How does a small protein grip a surface where acidic side chains sit among greasy ones? Carboxylates are costly to pull out of water unless they find polar partners, while nonpolar groups favor burial. That is the problem posed by this site on a DUF600 family protein from Kribbella.

Target sequence: MSIPDQASLETIGLAMVKGVPEGWAKAVLTVSAVAATMETQLAVEMLDGSVEAGLSIDVEAQMACDDLRDAMYEEGKGTWYNAVFSVTPGDGIEAEFDYDNPPFDGGGTPDLLEDDQRAYPRDAVHLPSWHPSRSE

The starting design is a 64-residue minibinder with two main helices: MIFLDEDEPGEDEEELMKIMRELFKEFKEIIKENGSDDDETYIVLQIFLRIYREFRRLLRRRRR

All structures and binding outcomes here come from computational prediction, not measurement. Each trial is compared with the parent sequence, meaning the best design so far, and every edit is in the binder.

## Trial 1: positions 21 and 24

R21Q+F24Y renders the binder less potent in the prediction. On its first helix, Arg21 forms a salt bridge with target Asp67 and touches Met63, whereas Gln21 offers only a hydrogen bond to Asp67. Tyr24 keeps Phe24's contacts with target Val59, Glu60 and Met63 and adds a hydrogen bond to Glu60. That may not repay the lost charge pair, so the starting design remains the parent sequence.

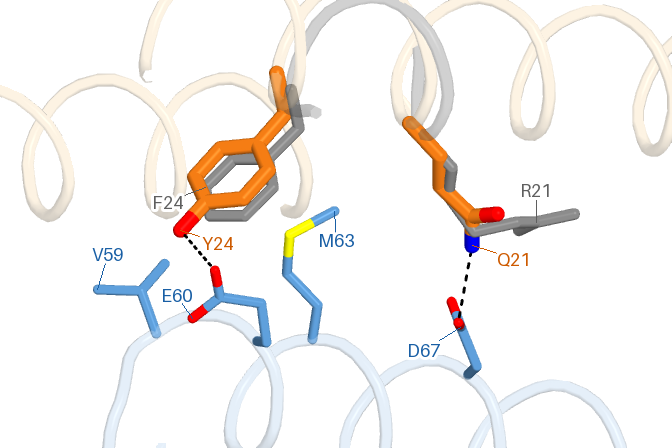
R21Q+F24Y beside target Val59, Glu60, Met63 and Asp67, with old side chains gray, new ones orange and target residues blue. These views use one predicted model apiece and draw its polar contacts as dashes; the text follows the consensus of the predictions, so the two can differ.

## Trial 2: positions 24 and 52

Predicted affinity following F24N+Y52M decreases sharply, and the variant cannot be placed reliably. Both original rings lie against target Met63, and Tyr52, on the second helix, also hydrogen-bonds to Asp67. Small, polar asparagine probably covers the methionine poorly, while Met52 lacks the hydroxyl.

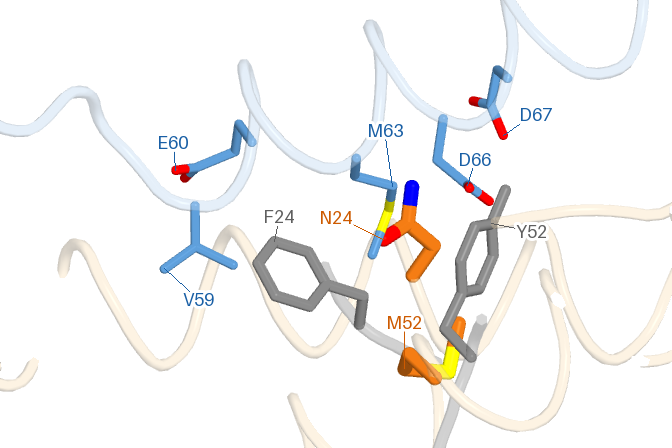
F24N+Y52M, overlaid on the parent's pose, near target Val59, Met63 and Asp67.

## Trial 3: positions 24, 45 and 61

Given F24I+L45I+R61Y, the variant is expected to fall short of the parent sequence. Ile24 reaches only target Met63, giving up Val59 and Glu60, while Ile45 touches Val59 as leucine does. Tyr61 removes a positive charge near target Arg118, rests against Arg118 and Ala119, and hydrogen-bonds to the Asp115 backbone. Thinner coverage around position 24 may outweigh those gains.

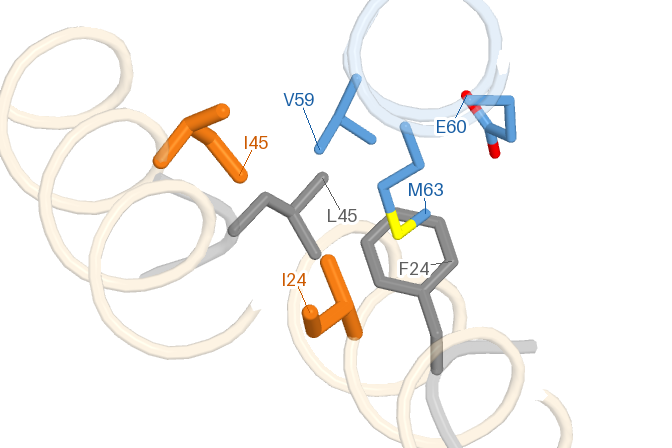
F24I and L45I beside target Val59, Glu60 and Met63.

## Trial 4: positions 48, 57 and 64

For the binder carrying F48V+R57K+R64Y, predicted association is strongly disfavored, with no dependable binding geometry. In the parent, Arg57 touches target Ala35 and the terminal Arg64 touches Pro121. Phe48 has no steady target contact, so shrinking it might instead disturb the binder's fold.

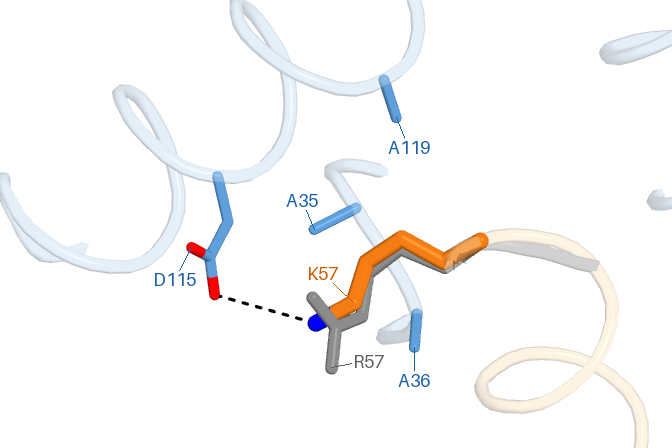
R57K near target Ala35, Ala36, Asp115 and Ala119.

## Trial 5: positions 24 and 53

Of the parent sequence and the F24N+R53K variant, the better predicted binder is the parent, by far. Arg53 lies against target Ala36, Met38 and Asp66 and hydrogen-bonds to the Ala36 backbone. The variant's placement is too uncertain to show what lysine preserves, and F24N, shared with trial 2, could account for the loss.

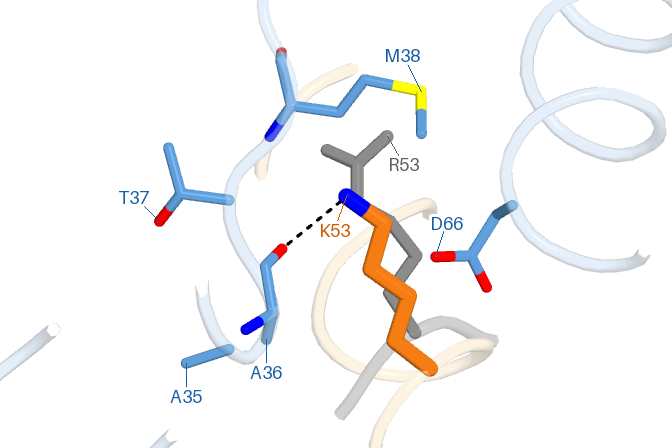
R53K near target Ala36, Met38 and Asp66.

## Trial 6: positions 13, 53 and 61

Predicted affinity for the E13K+R53D+R61P variant goes down steeply, and no trustworthy complex emerges. Binder Glu13 has no steady target contact to lose. Asp53, however, would bring negative charge toward target Asp66, and Pro61 could break the end of the second helix.

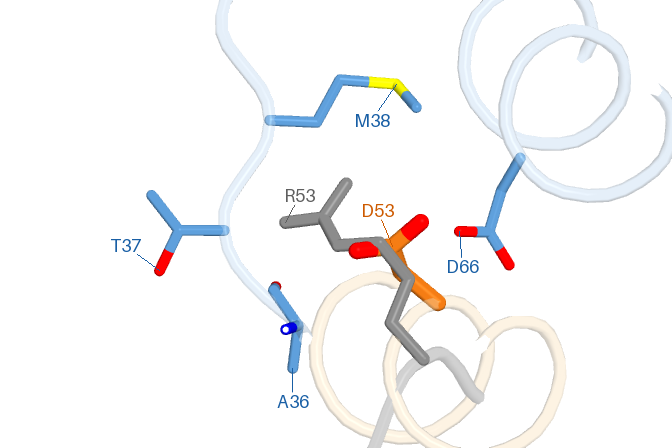
R53D, overlaid on the parent's pose, near target Ala36, Met38 and Asp66.

## Trial 7: positions 24 and 60

F24V+R60D renders the binder far less potent in the model, leaving its position unresolved. Arg60 normally pairs with target Asp70, hydrogen-bonds to its backbone, and lies along Tyr73, Ala119 and Tyr120. Aspartate would turn that attraction into repulsion, while valine would cover less of the Val59 and Met63 patch than Phe24.

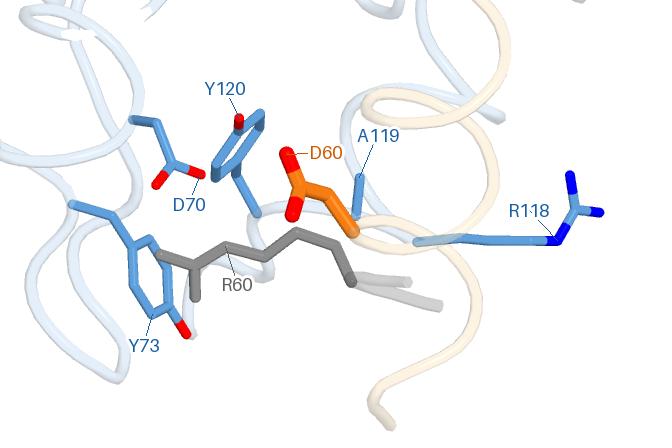
R60D, overlaid on the parent's pose, near target Asp70, Tyr73, Ala119 and Tyr120.

## Trial 8: positions 21 and 54

Computed affinity following R21Q+E54Q decreases, and the arrangement becomes uncertain. Glu54 touches only target Ala36, whereas Arg21 supplies a salt bridge to Asp67. R21Q also appears in trial 1, which suggests that this charge matters without isolating it.

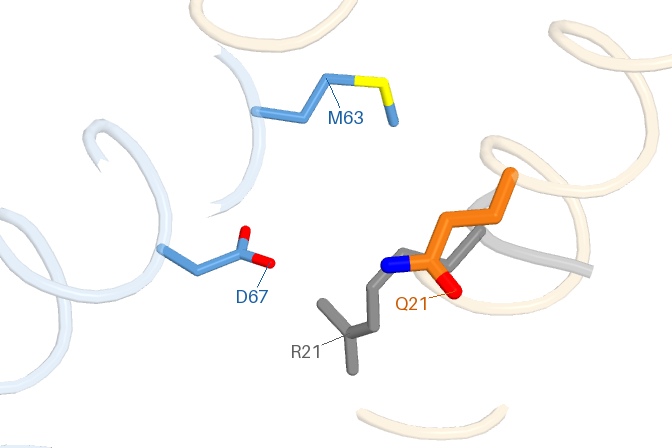
R21Q beside target Met63 and Asp67.

## Trial 9: positions 21, 24 and 53

Given R21T+F24R+R53W, the variant is expected to fall far short of the parent sequence, and it finds no convincing fit. Thr21 cannot form a salt bridge with target Asp67, Arg24 would put charge on the greasy Val59 and Met63, and Trp53 may be too bulky beside Ala36.

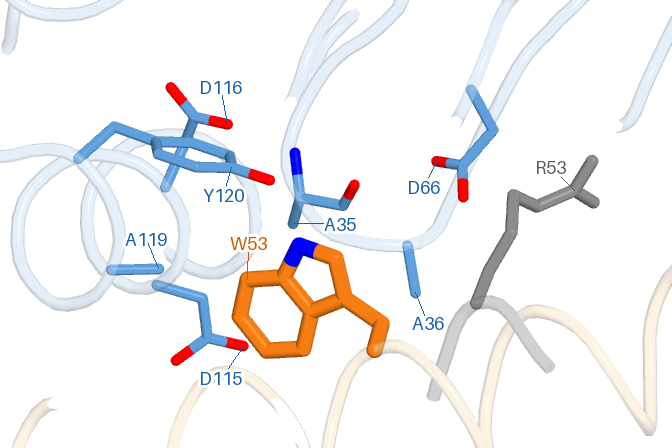
R53W near target Ala35, Ala36, Asp66 and Tyr120.

## Trial 10: positions 28 and 61

For the binder carrying K28I+R61I, predicted association is on par with the parent sequence, which is retained. Ile28 trades lysine's salt bridge with target Glu60 for contact with Val59. Binder Lys32 takes over that bridge, but Phe24 loses touch with Val59 and Glu60. Ile61 settles against target Arg118 and Ala119 without arginine's like charge. Gains and losses may cancel.

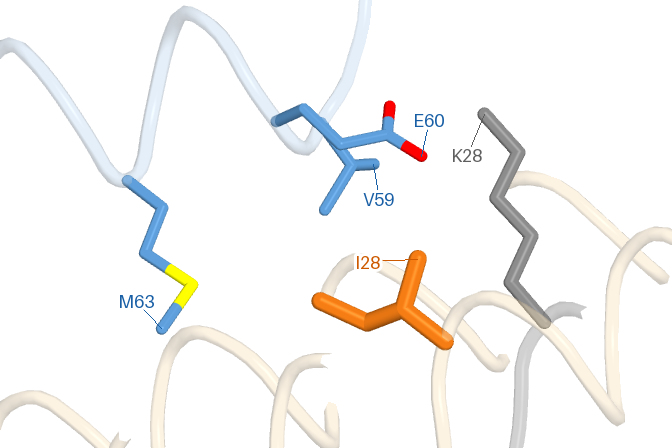
K28I beside target Val59, Glu60 and Met63.

## Trial 11: positions 56 and 60

Of the parent sequence and the R56Q+R60V variant, the parent is predicted to bind much better, and the variant has no well-defined position. Arg56 forms salt bridges with target Asp66, Asp67 and Asp70, and Arg60 also pairs with Asp70. Neutral replacements probably leave this acidic cluster poorly compensated.

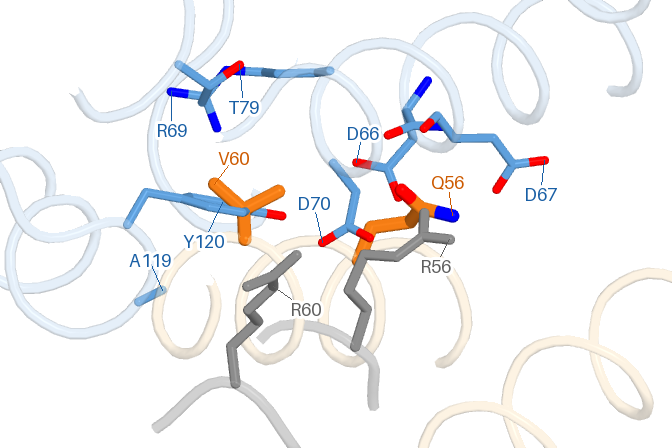
R56Q+R60V, overlaid on the parent's pose, near target Asp66, Asp67, Asp70 and Tyr120.

## Trial 12: positions 53 and 54

Predicted affinity for the R53L+E54Q variant goes up, making it the new parent sequence. Leu53 keeps contact with target Ala36 and Asp66, despite losing Met38 and the backbone hydrogen bond. Gln54 still touches Ala36, and binder Tyr52 and Arg56 now rest against Asp66. Compact, nonpolar leucine may suit this alanine-bearing loop, and glutamine removes negative charge facing an acidic target. Either could contribute.

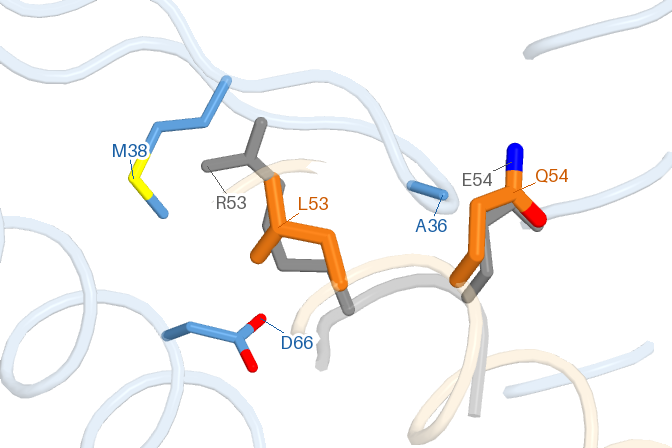
R53L+E54Q beside target Ala36, Met38 and Asp66.

## Trial 13: positions 43 and 61

I43S+R61I renders the binder more potent in the prediction, and both edits carry forward. Position 43 has no steady target contact before or after, although neighboring Tyr42 gains contact with target Val59. Ile61 again lies against target Arg118 and Ala119, plausibly relieving repulsion. R61I brings no net predicted gain in trial 10, so its companion edits or the background seem to matter.

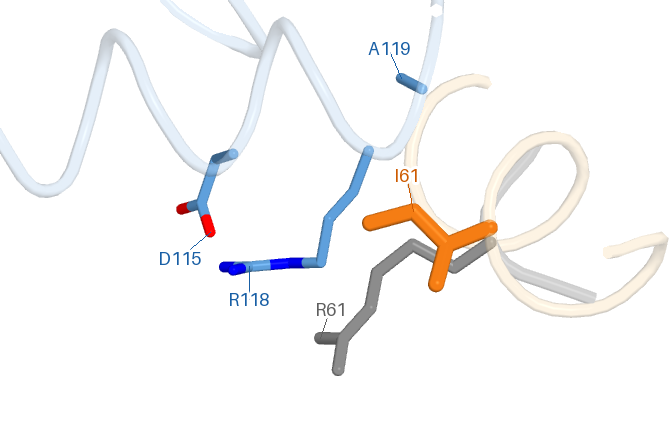
R61I beside target Asp115, Arg118 and Ala119.

## Trial 14: positions 49, 57 and 64

Modelled affinity following L49F+R57L+R64N increases, and this variant becomes the parent sequence. Phe49 keeps leucine's contacts with target Val59, Gln62 and Met63 and extends to Met38. Leu57 touches target Ala35, Ala36 and Asp115, where arginine reaches only Ala36. Asn64 replaces an arginine that only grazes target Arg118, hydrogen-bonding to the backbone of Arg118 and Ala119 and meeting Pro121. Broader nonpolar coverage and the new polar contacts may all help.

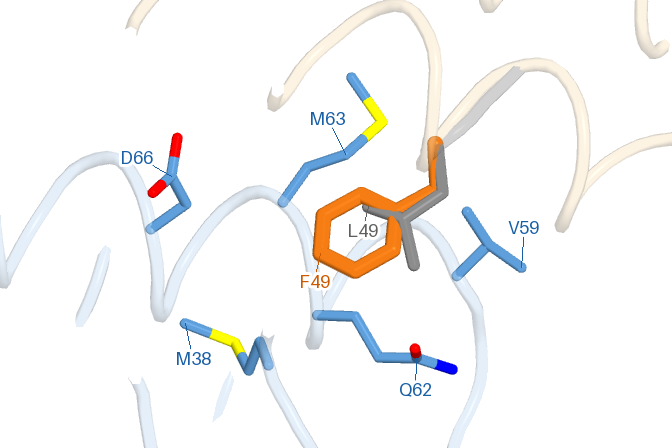
L49F among target Met38, Val59, Gln62 and Met63.

## Trial 15: positions 42, 56 and 60

Given Y42R+R56E+R60Y, the variant is expected to trail the parent sequence badly, with no credible placement. Tyr42 lies against target Ser56 and Val59 and hydrogen-bonds to Gln62 and the Ile57 backbone, a fit arginine may not reproduce. Glu56 would face the target's aspartate cluster with like charge, and Tyr60 cannot form the Asp70 salt bridge.

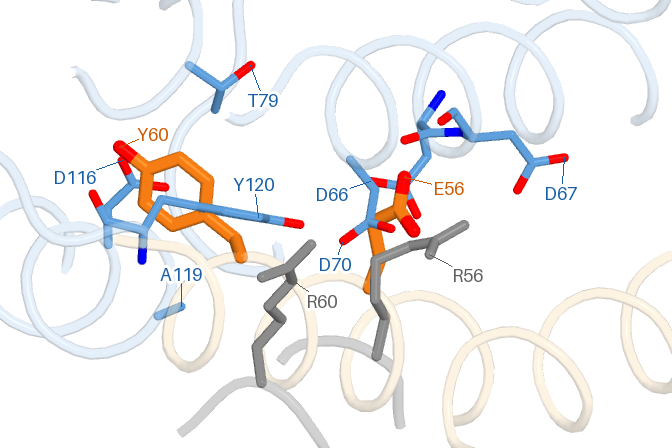
R56E and R60Y, overlaid on the parent's pose, near target Asp66, Asp67, Asp70 and Tyr120.

## Trial 16: positions 24, 53 and 56

For the binder carrying F24W+L53P+R56E, predicted association is heavily disfavored and the complex is ill defined. Glu56 again would repel the target's aspartates. Proline could kink the helix where Leu53 meets target Ala36, Thr37 and Asp66. Beside such disruptive changes, Trp24 cannot be judged.

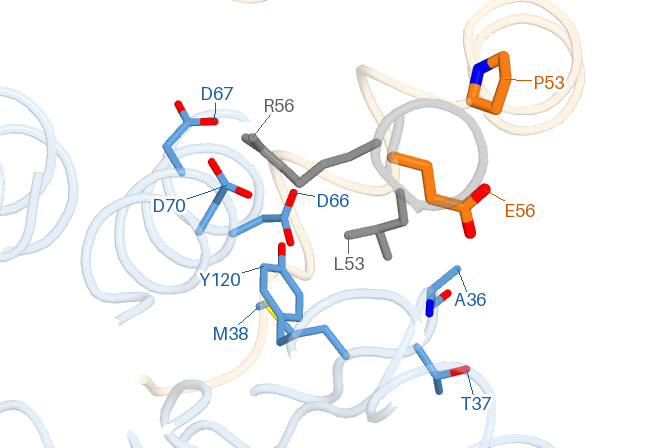
R56E and L53P, overlaid on the parent's pose, near target Ala36, Asp66, Asp67 and Asp70.

## Trial 17: positions 37 and 50

Of the parent sequence and the D37E+R50S variant, the better predicted binder is the parent. Neither loop position 37 nor helical position 50 of the binder steadily touches the target, before or after, so the contacts do not explain this result.

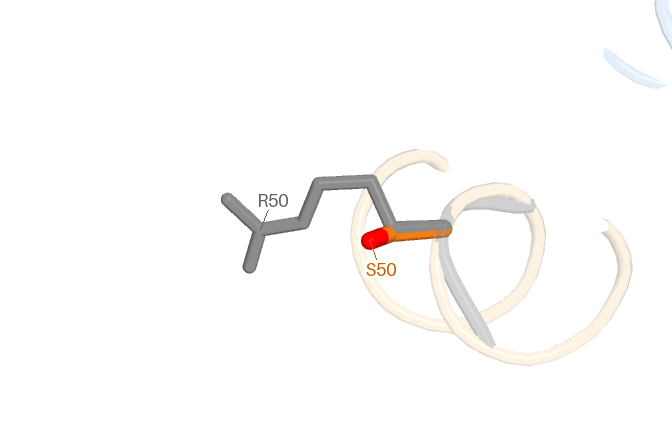
R50S, with no target residue close enough to be drawn.

## The resulting design

The best design comes from trial 14 and carries I43S+L49F+R53L+E54Q+R57L+R61I+R64N. It is predicted to bind far better than the start, with a confidently modelled interface.

Final sequence: MIFLDEDEPGEDEEELMKIMRELFKEFKEIIKENGSDDDETYSVLQIFFRIYLQFRLLLRIRRN

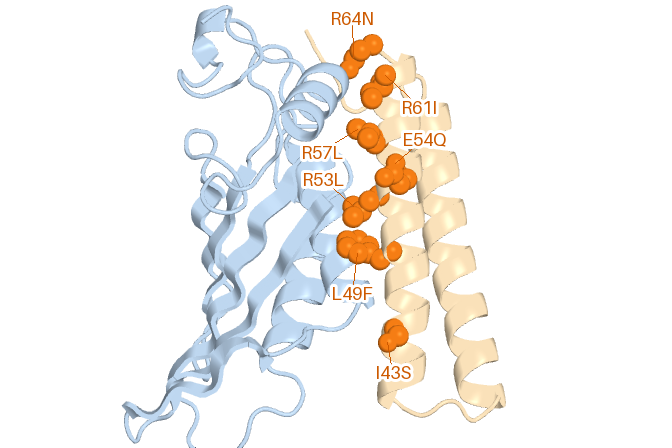
The whole final complex, with the target pale blue, the binder pale orange and side chains that differ from the start as orange spheres.

The predictions favor positive charge aimed at the target's carboxylates: binder Arg56 and Arg60 at the Asp66, Asp67 and Asp70 cluster, and Arg21 at Asp67. Lys28 pairs with target Glu60 but appears more replaceable. Over the target's Val59 and Met63 patch, they favor large hydrophobic side chains, namely Phe24, Leu45 and Phe49, with Tyr42 and Tyr52 adding both rings and hydrogen bonds.

Elsewhere, the predictions favor neutral binder residues: Leu53, Gln54 and Leu57 against the target's Ala35 and Ala36 loop, and Ile61 and Asn64 beside its Arg118 and Ala119. They argue against small or charged residues at 24, loss of positive charge at 21, 56 or 60, acids facing the aspartates, and proline in the second helix. Because every trial combines edits, these preferences are inferred from patterns rather than established one residue at a time.